User: The target is YtcD, a putative bacterial helix-turn-helix transcriptional regulator, and the site spans helices, strands and loops.

Target: MNNLGKDDARLIDFGLSVLSPRWTSEILIDLATGPKRTTQLLKDLKGVSAKTLCQRLRKLTELGLVSRATFAEVPPRVEYSLTDSGKELTGILYALKKLGAELYKNCKTKKRLGPTQEEAELEFEQMDSVPSELTPEMSSGMPAYTMQ

Starting 93-residue minibinder: DEDAIEFLEDFLKDNGLDEEFRRIFEGFADYFINRMQDKLEENDDDDDEFDDDEFFDFLERELNRFLNRYGGGMSSSKRSQARRFIREFFRPD

Co-folded model of the target and the binder:
């Protein structure tokens, strides 16, 4: 039990709860490739409604994982980016993906990977477009720029 | 939702539809998401859900406000097209 005091377990539980809402992990992973406008997020996250995307972005921004930049155009343009904390959490997601792939390979009864897996799998079969490797450290091209 | 975005991109590409329509659509998407976030913040209860009728009414009001502010460079015909497309794209489930 590495460093697991009662406060550590509660913080781990909090971190897991941040990731549990549907679409949260997908948003973080999508933003790992660079800043995105609302329409880019809607395009990349096939099946997400504007309502759900709004709810997720609000929470992620409130938690300091995502920042919003507004550019003075007509009408104004808005972009979303990962903060430093968002990048750290996304790095944890890539580690989970690697472990999950190993666990799934060994599963005798193949579990459905999630209600959006077919849609996400279409997008993530195009993850060859996130080719900076499967690990966040090797994909150091994660955008760091944000103006919020 | 995704089919509508792909349709818009294909439609613009195939028809050479002007960048003004694209600019307005993308701007409204940014605008509307921010407006929804503000409205959800006003509702300080556990329910993060819009009733479908409330959502549609909110969409219509914000679309009208947005087009009145930013749609003046578009003809009446283009504004009508933009309005119809946006209504369908953001239509509640």
């Amino acid at each position: 039990m590495n460093n697991l005091g009662k406060d550590d377990a509660r913080l781990i539980d909090f971190g897991l709860s941040v990731l549990s809402p549907r679409w949260t992990s997908e948003i973080l992973i999508d933003l790992a490739t660079g800043p995105k406008r609302t329409t880019q997020l809607l395009k990349d996250l096939k099946g997400v409604s504007a309502k759900t995307l709004c709810q997720r972005l609000r929470k992620l921004t409130e938690l300091g994982l995502v920042s919003r930049a507004t550019f003075a155009e007509v009408p104004p343009r808005v972009e979303y980016s990962l903060t430093d904390s968002g990048k750290e959490l996304t790095g944890i997601l890539y580690a989970l993906k690697k472990l999950g792939a190993e666990l799934y390979k060994n599963c005798k009864t193949k579990k459905r990977l999630g209600p959006t897996q077919e849609e996400a799998e279409l997008e993530f079969e195009q993850m060859d477009s996130v080719p900076s490797e499967l690990t966040p450290e090797m994909s150091s091209g994660m955008p760091a720029y944000t103006m919020q | 939702d995704e089919d509508a975005i792909e349709f818009l991109e294909d439609f613009l590409k195939d028809n050479g539809l002007d960048e003004e329509f694209r600019r307005i659509f993308e701007g409204f998407a940014d605008y509307f998401i921010n407006r929804m976030q503000d409205k959800l913040e006003e509702n300080d209860d556990d329910d993060d859900e819009f009733d479908d009728d409330e959502f549609f009414d909110f969409l219509e009001r914000e679309l009208n406000r947005f087009l009145n502010r930013y749609g003046g460079g578009m003809s009446s015909s283009k504004r009508s097209q933009a309005r119809r497309f946006i209504r369908e794209f953001f239509r509640p489930d």

How does it sit there?

Advisor: Binder helix 2 runs along target Thr38, Cys54 and Arg58, while helix 3 meets the target's Val74–Pro76 loop. All structures and binding effects here are computed, not measured.

User: Does Leu40Phe compromise recognition of the target?

Advisor: No, predicted recognition is about the same. In helix 2, leucine touches target Arg58, and phenylalanine also reaches Cys54 and Gln55. The extra contact brings no clear benefit, so leucine stays.

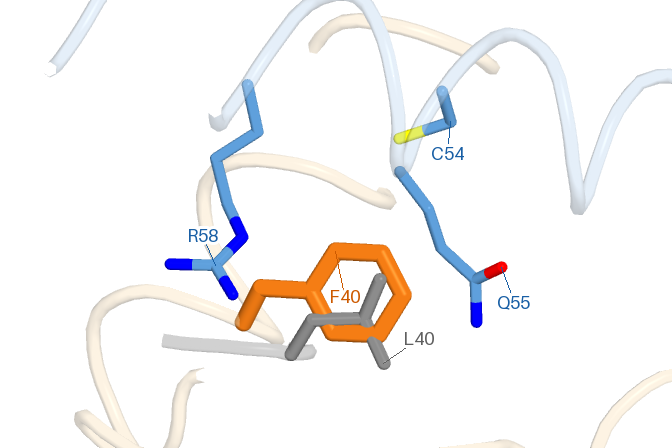
Leu40Phe near target Cys54, Gln55 and Arg58, with the old side chain gray, the new orange and target residues blue. The close-ups each come from a single predicted structure, whose polar contacts are dashed; the text follows the consensus of the predictions, so the two can differ.

User: Does Asp30Asn compromise binding relative to the parent sequence?

Advisor: Yes, predicted binding falls sharply, with no reliable pose. This helix 2 aspartate forms a salt bridge with target Arg37 and hydrogen-bonds to Thr38 and the Val78 backbone. Asparagine is similar in size but neutral, suggesting that charge matters. The parent sequence stands.

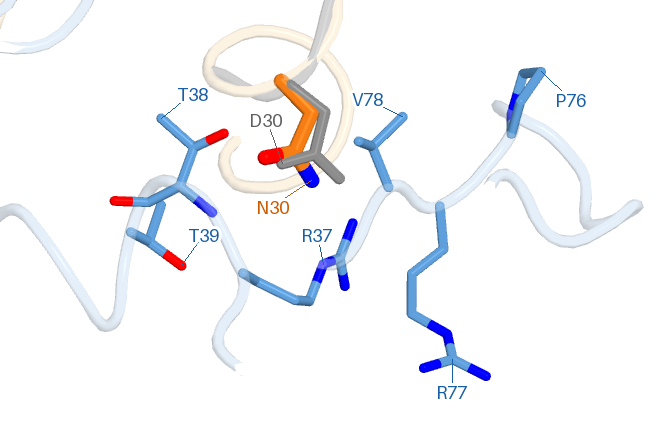
Asp30Asn, overlaid on the earlier pose, near target Arg37, Thr38 and Val78.

User: With Glu2Ala/Arg23Lys/Asp30Glu, does the binder become less sticky?

Advisor: Yes, far less in the prediction, and its placement is uncertain. Originally, Glu2 only grazes the target, while Arg23 in helix 2 hydrogen-bonds to the target's Val74 backbone. Glutamate keeps position 30 acidic but may be too long, though any of these edits could contribute. None is kept.

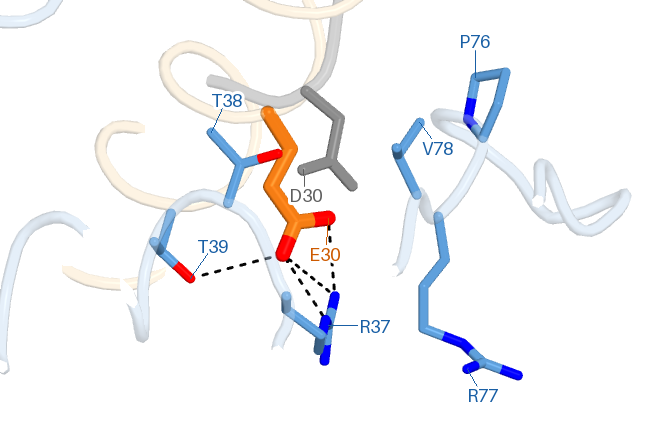
Asp30Glu near target Arg37, Thr38 and Val78.

User: Does Phe50Ile/Phe55Tyr compromise recognition?

Advisor: No, modelled recognition improves. At loop position 50, isoleucine retains the backbone hydrogen bond to target Lys51 but loses phenylalanine's packing. In helix 3, Tyr55 rests against that lysine, which Phe55 only brushes. The ring may suit lysine's long hydrocarbon stem, but neither edit is tested alone. This mutant becomes the parent sequence.

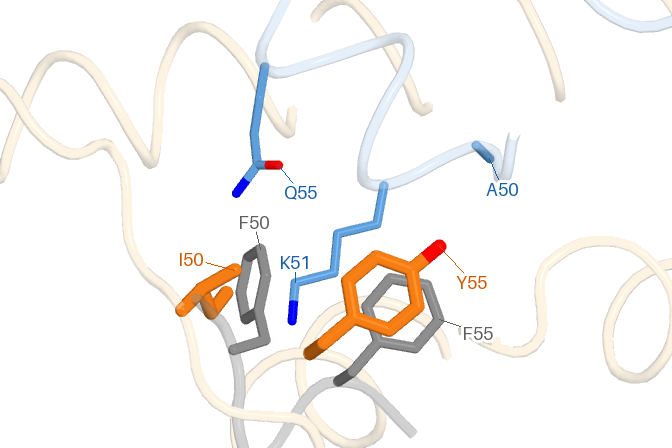
Phe50Ile/Phe55Tyr near target Ala50, Lys51 and Gln55.

User: Does Ile86Leu compromise binding relative to the new parent sequence?

Advisor: No, predicted binding roughly matches it. Neither side chain at this helix 4 position touches the target consistently, and the swap preserves hydrophobic bulk. Isoleucine stays.

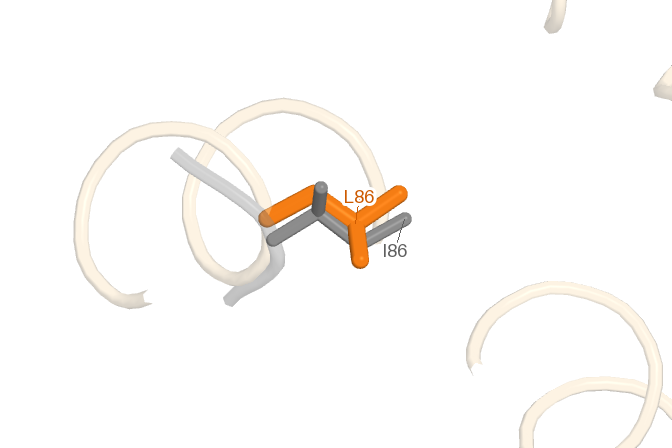
Ile86Leu, with no target residue close enough to draw.

User: Is the Asp30Tyr/Phe89Ser mutant less sticky?

Advisor: Yes, it is predicted to be much less sticky, and the pose shifts. Tyr30 lies against target Arg68 and Val78, without aspartate's salt bridge or hydrogen bonds. In helix 4, small, polar Ser89 gives up phenylalanine's packing on target Leu42. Either loss could matter, and both edits are dropped.

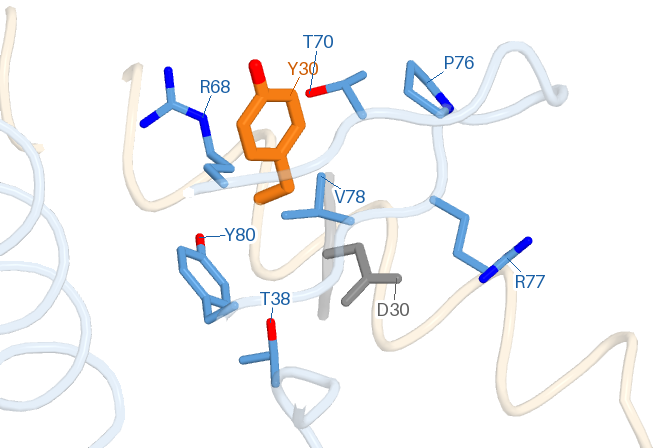
Asp30Tyr near target Arg68, Val78 and Tyr80.

User: Does Glu6Arg/Asp30Asn compromise recognition?

Advisor: Yes, computed recognition is severely compromised, and no dependable pose emerges. Glu6 in helix 1 has no lasting target contact to lose. Asp30Asn alone causes a similar drop, so removing the charge facing target Arg37 probably suffices to explain it. Neither edit is kept.

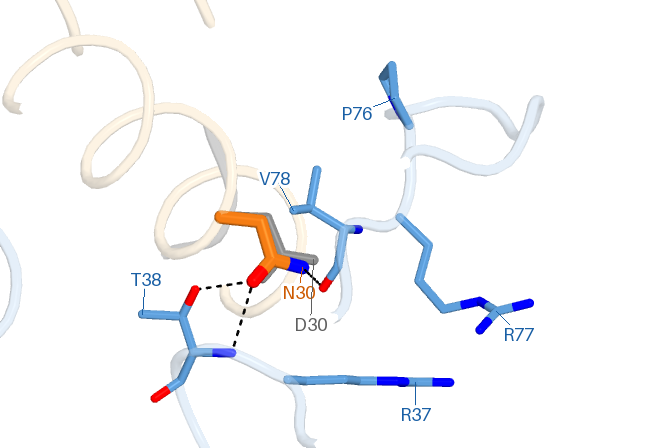
Asp30Asn near target Arg37, Thr38 and Val78.

User: Does Glu9Ile compromise binding relative to the parent sequence?

Advisor: No, the predictions are about level. This helix 1 glutamate forms a salt bridge with target Lys43, whereas isoleucine makes no stable contact. That bridge appears dispensable, but with no gain, Glu9 stays.

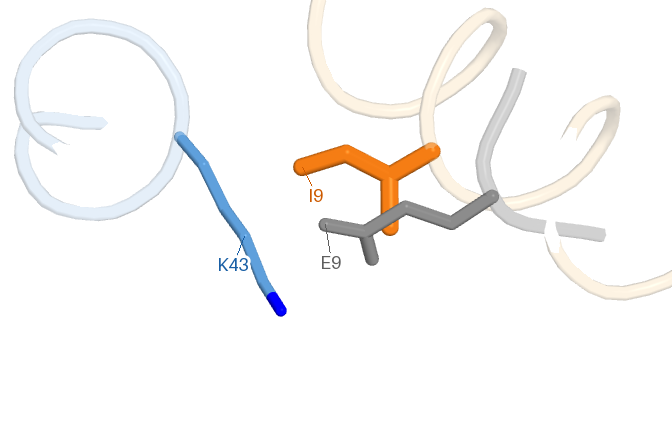
Glu9Ile near target Lys43, with the old binder overlaid on the new pose.

User: Does Tyr70Gln make the binder less sticky?

Advisor: Yes, less sticky in the model. In helix 3, tyrosine packs against target Val74, Pro75 and Pro76. Glutamine loses those contacts, and binder Arg23 loses its hydrogen bond to the same loop. This nonpolar patch seems to favor a broad ring over a flexible amide, so tyrosine stays.

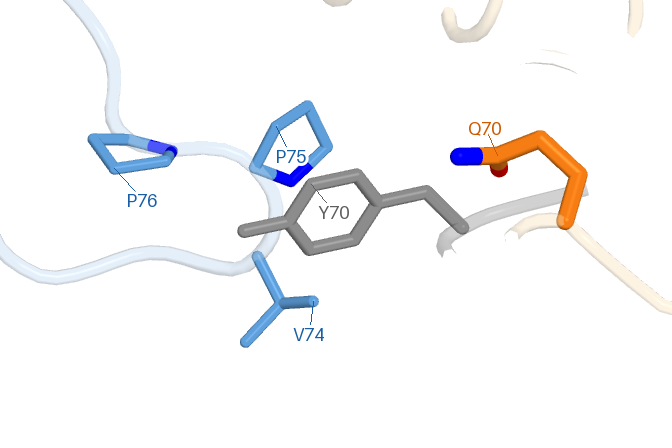
Tyr70Gln near target Val74, Pro75 and Pro76.

User: Does Ala29Asn compromise recognition?

Advisor: Yes, predicted recognition suffers greatly. Alanine in helix 2 sits against target Thr38. Asparagine hydrogen-bonds to it and touches Thr39, but binder Phe25 loses its packing on Thr39. The larger polar group probably crowds a close fit despite the new bond. Alanine stays.

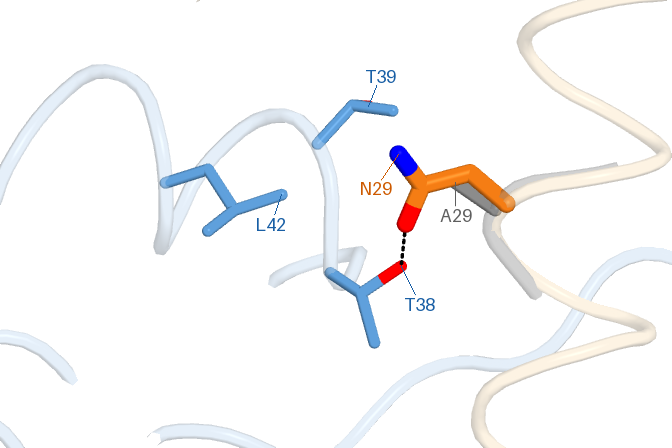
Ala29Asn near target Thr38, Thr39 and Leu42.

User: Does Gln37Met compromise binding relative to the parent sequence?

Advisor: No, it is a predicted improvement. In helix 2, glutamine touches target Cys54 and Arg58 and hydrogen-bonds to Arg68 and Tyr80. Methionine packs against all of these and Leu57, while binder Asp38 gains a salt bridge with target Arg68. A flexible nonpolar chain apparently fills this spot better. This mutant becomes the parent sequence.

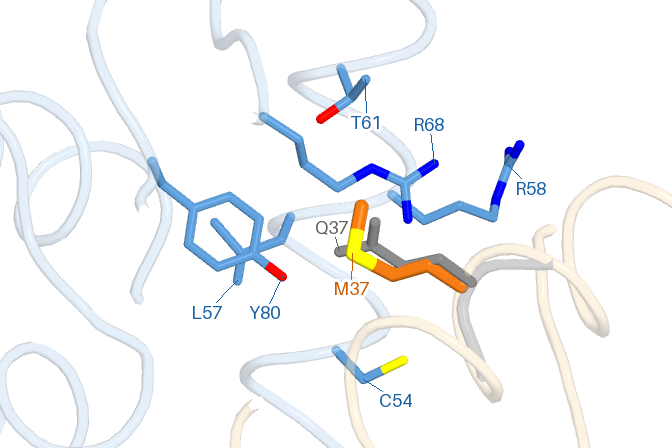
Gln37Met near target Cys54, Leu57, Arg58, Arg68 and Tyr80, with the old binder overlaid on the new pose.

User: With Asp1Asn/Phe7Tyr/Ile33Val, is the binder less sticky?

Advisor: No, it is modelled as about equally sticky. Asn1 removes a like-charge approach to target Glu137, and position 7 makes no regular contact either way. In helix 2, the shorter Val33 keeps target Thr38 and Cys54 but no longer reaches Ala50. Small effects might cancel, and the parent sequence is unchanged.

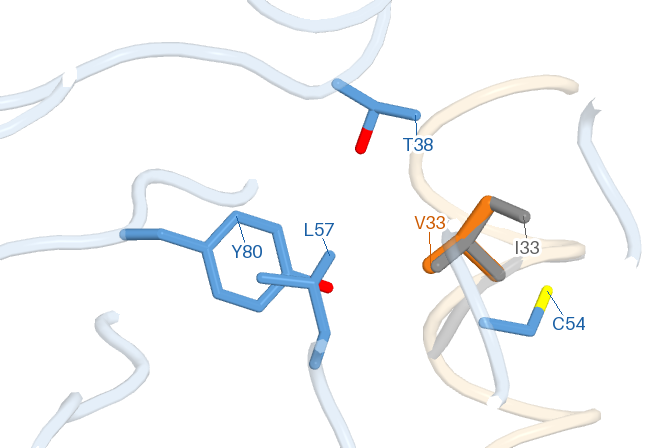
Ile33Val near target Thr38 and Cys54, with the old binder overlaid on the new pose.

User: Does Asp47Asn compromise recognition?

Advisor: No, predicted recognition is essentially unaffected. Neither residue at this loop position engages the target steadily, which probably explains why its charge matters little. Aspartate stays.

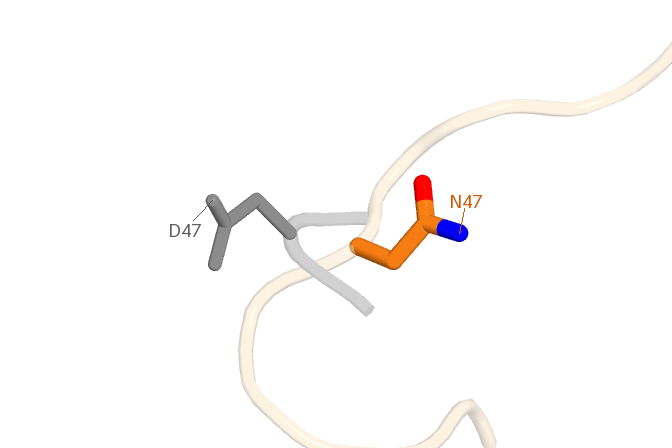
Asp47Asn, with no target residue close enough to draw.

User: Does Asp30Gln compromise binding relative to the parent sequence?

Advisor: Yes, predicted binding is far weaker. Glutamine keeps the hydrogen bond to the target's Val78 backbone but loses the Arg37 salt bridge and the bonds to Thr38. Binder Arg23 also lets go of the target loop. Every mutant replacing Asp30 so far fares badly, suggesting that both charge and short reach matter. Aspartate stays.

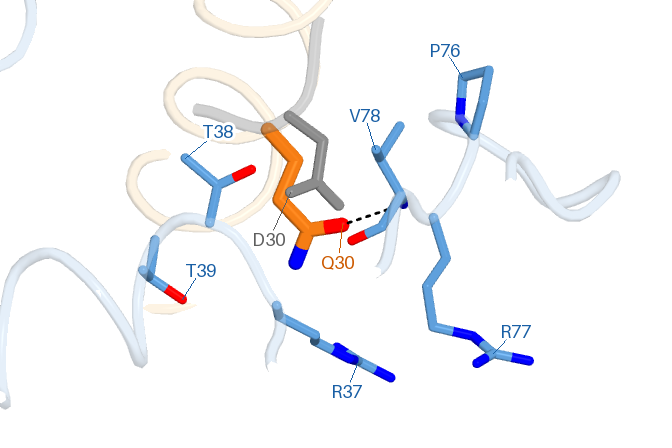
Asp30Gln near target Arg37, Thr38 and Val78.

User: Does Ala4Arg/Ile33Val/Asn34Ala make the binder less sticky?

Advisor: No, it is predicted to be stickier, with a shifted pose. Position 4 makes no persistent contact before or after, and Val33 again gives up target Ala50. Ala34 trades asparagine's side-chain hydrogen bond to target Arg68 for packing, keeping its backbone bond. Smaller side chains may let helix 2 settle differently, but no single edit can be credited. All are kept.

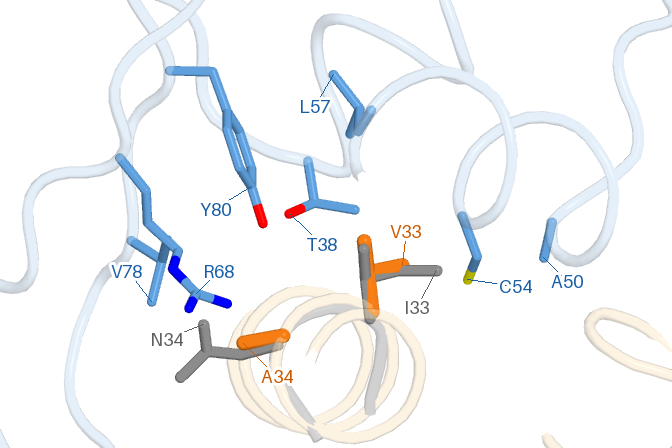
Ile33Val/Asn34Ala near target Thr38, Cys54 and Arg68.

User: Which design comes out best?

Advisor: That last mutant, which carries Ala4Arg/Ile33Val/Asn34Ala/Gln37Met/Phe50Ile/Phe55Tyr. It is predicted to bind far better than the start, with a confidently modelled interface.

Final binder: DEDRIEFLEDFLKDNGLDEEFRRIFEGFADYFVARMMDKLEENDDDDDEIDDDEYFDFLERELNRFLNRYGGGMSSSKRSQARRFIREFFRPD

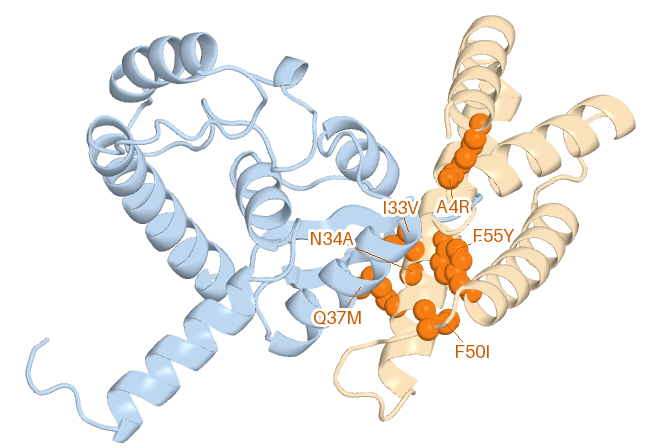
The final complex, with the target pale blue, the binder pale orange and side chains that differ from the start as orange spheres.

User: What does this target want from a binder?

Advisor: The predictions favor an interface built on binder helix 2: aspartate at 30 against target Arg37, Thr38 and Val78, a small residue at 29 against Thr38, and methionine at 37 against Leu57, Arg58 and Tyr80. They also favor tyrosine at 70 on the target's Val74–Pro76 loop. Binder Val33 with Ala34, and Ile50 with Tyr55 near target Lys51, are supported only within combined edits.

Binder positions 9, 40, 47 and 86 tolerate the swaps tried. The predictions argue against replacing Asp30, even with close relatives, and against putting polar amides at 29 or 70.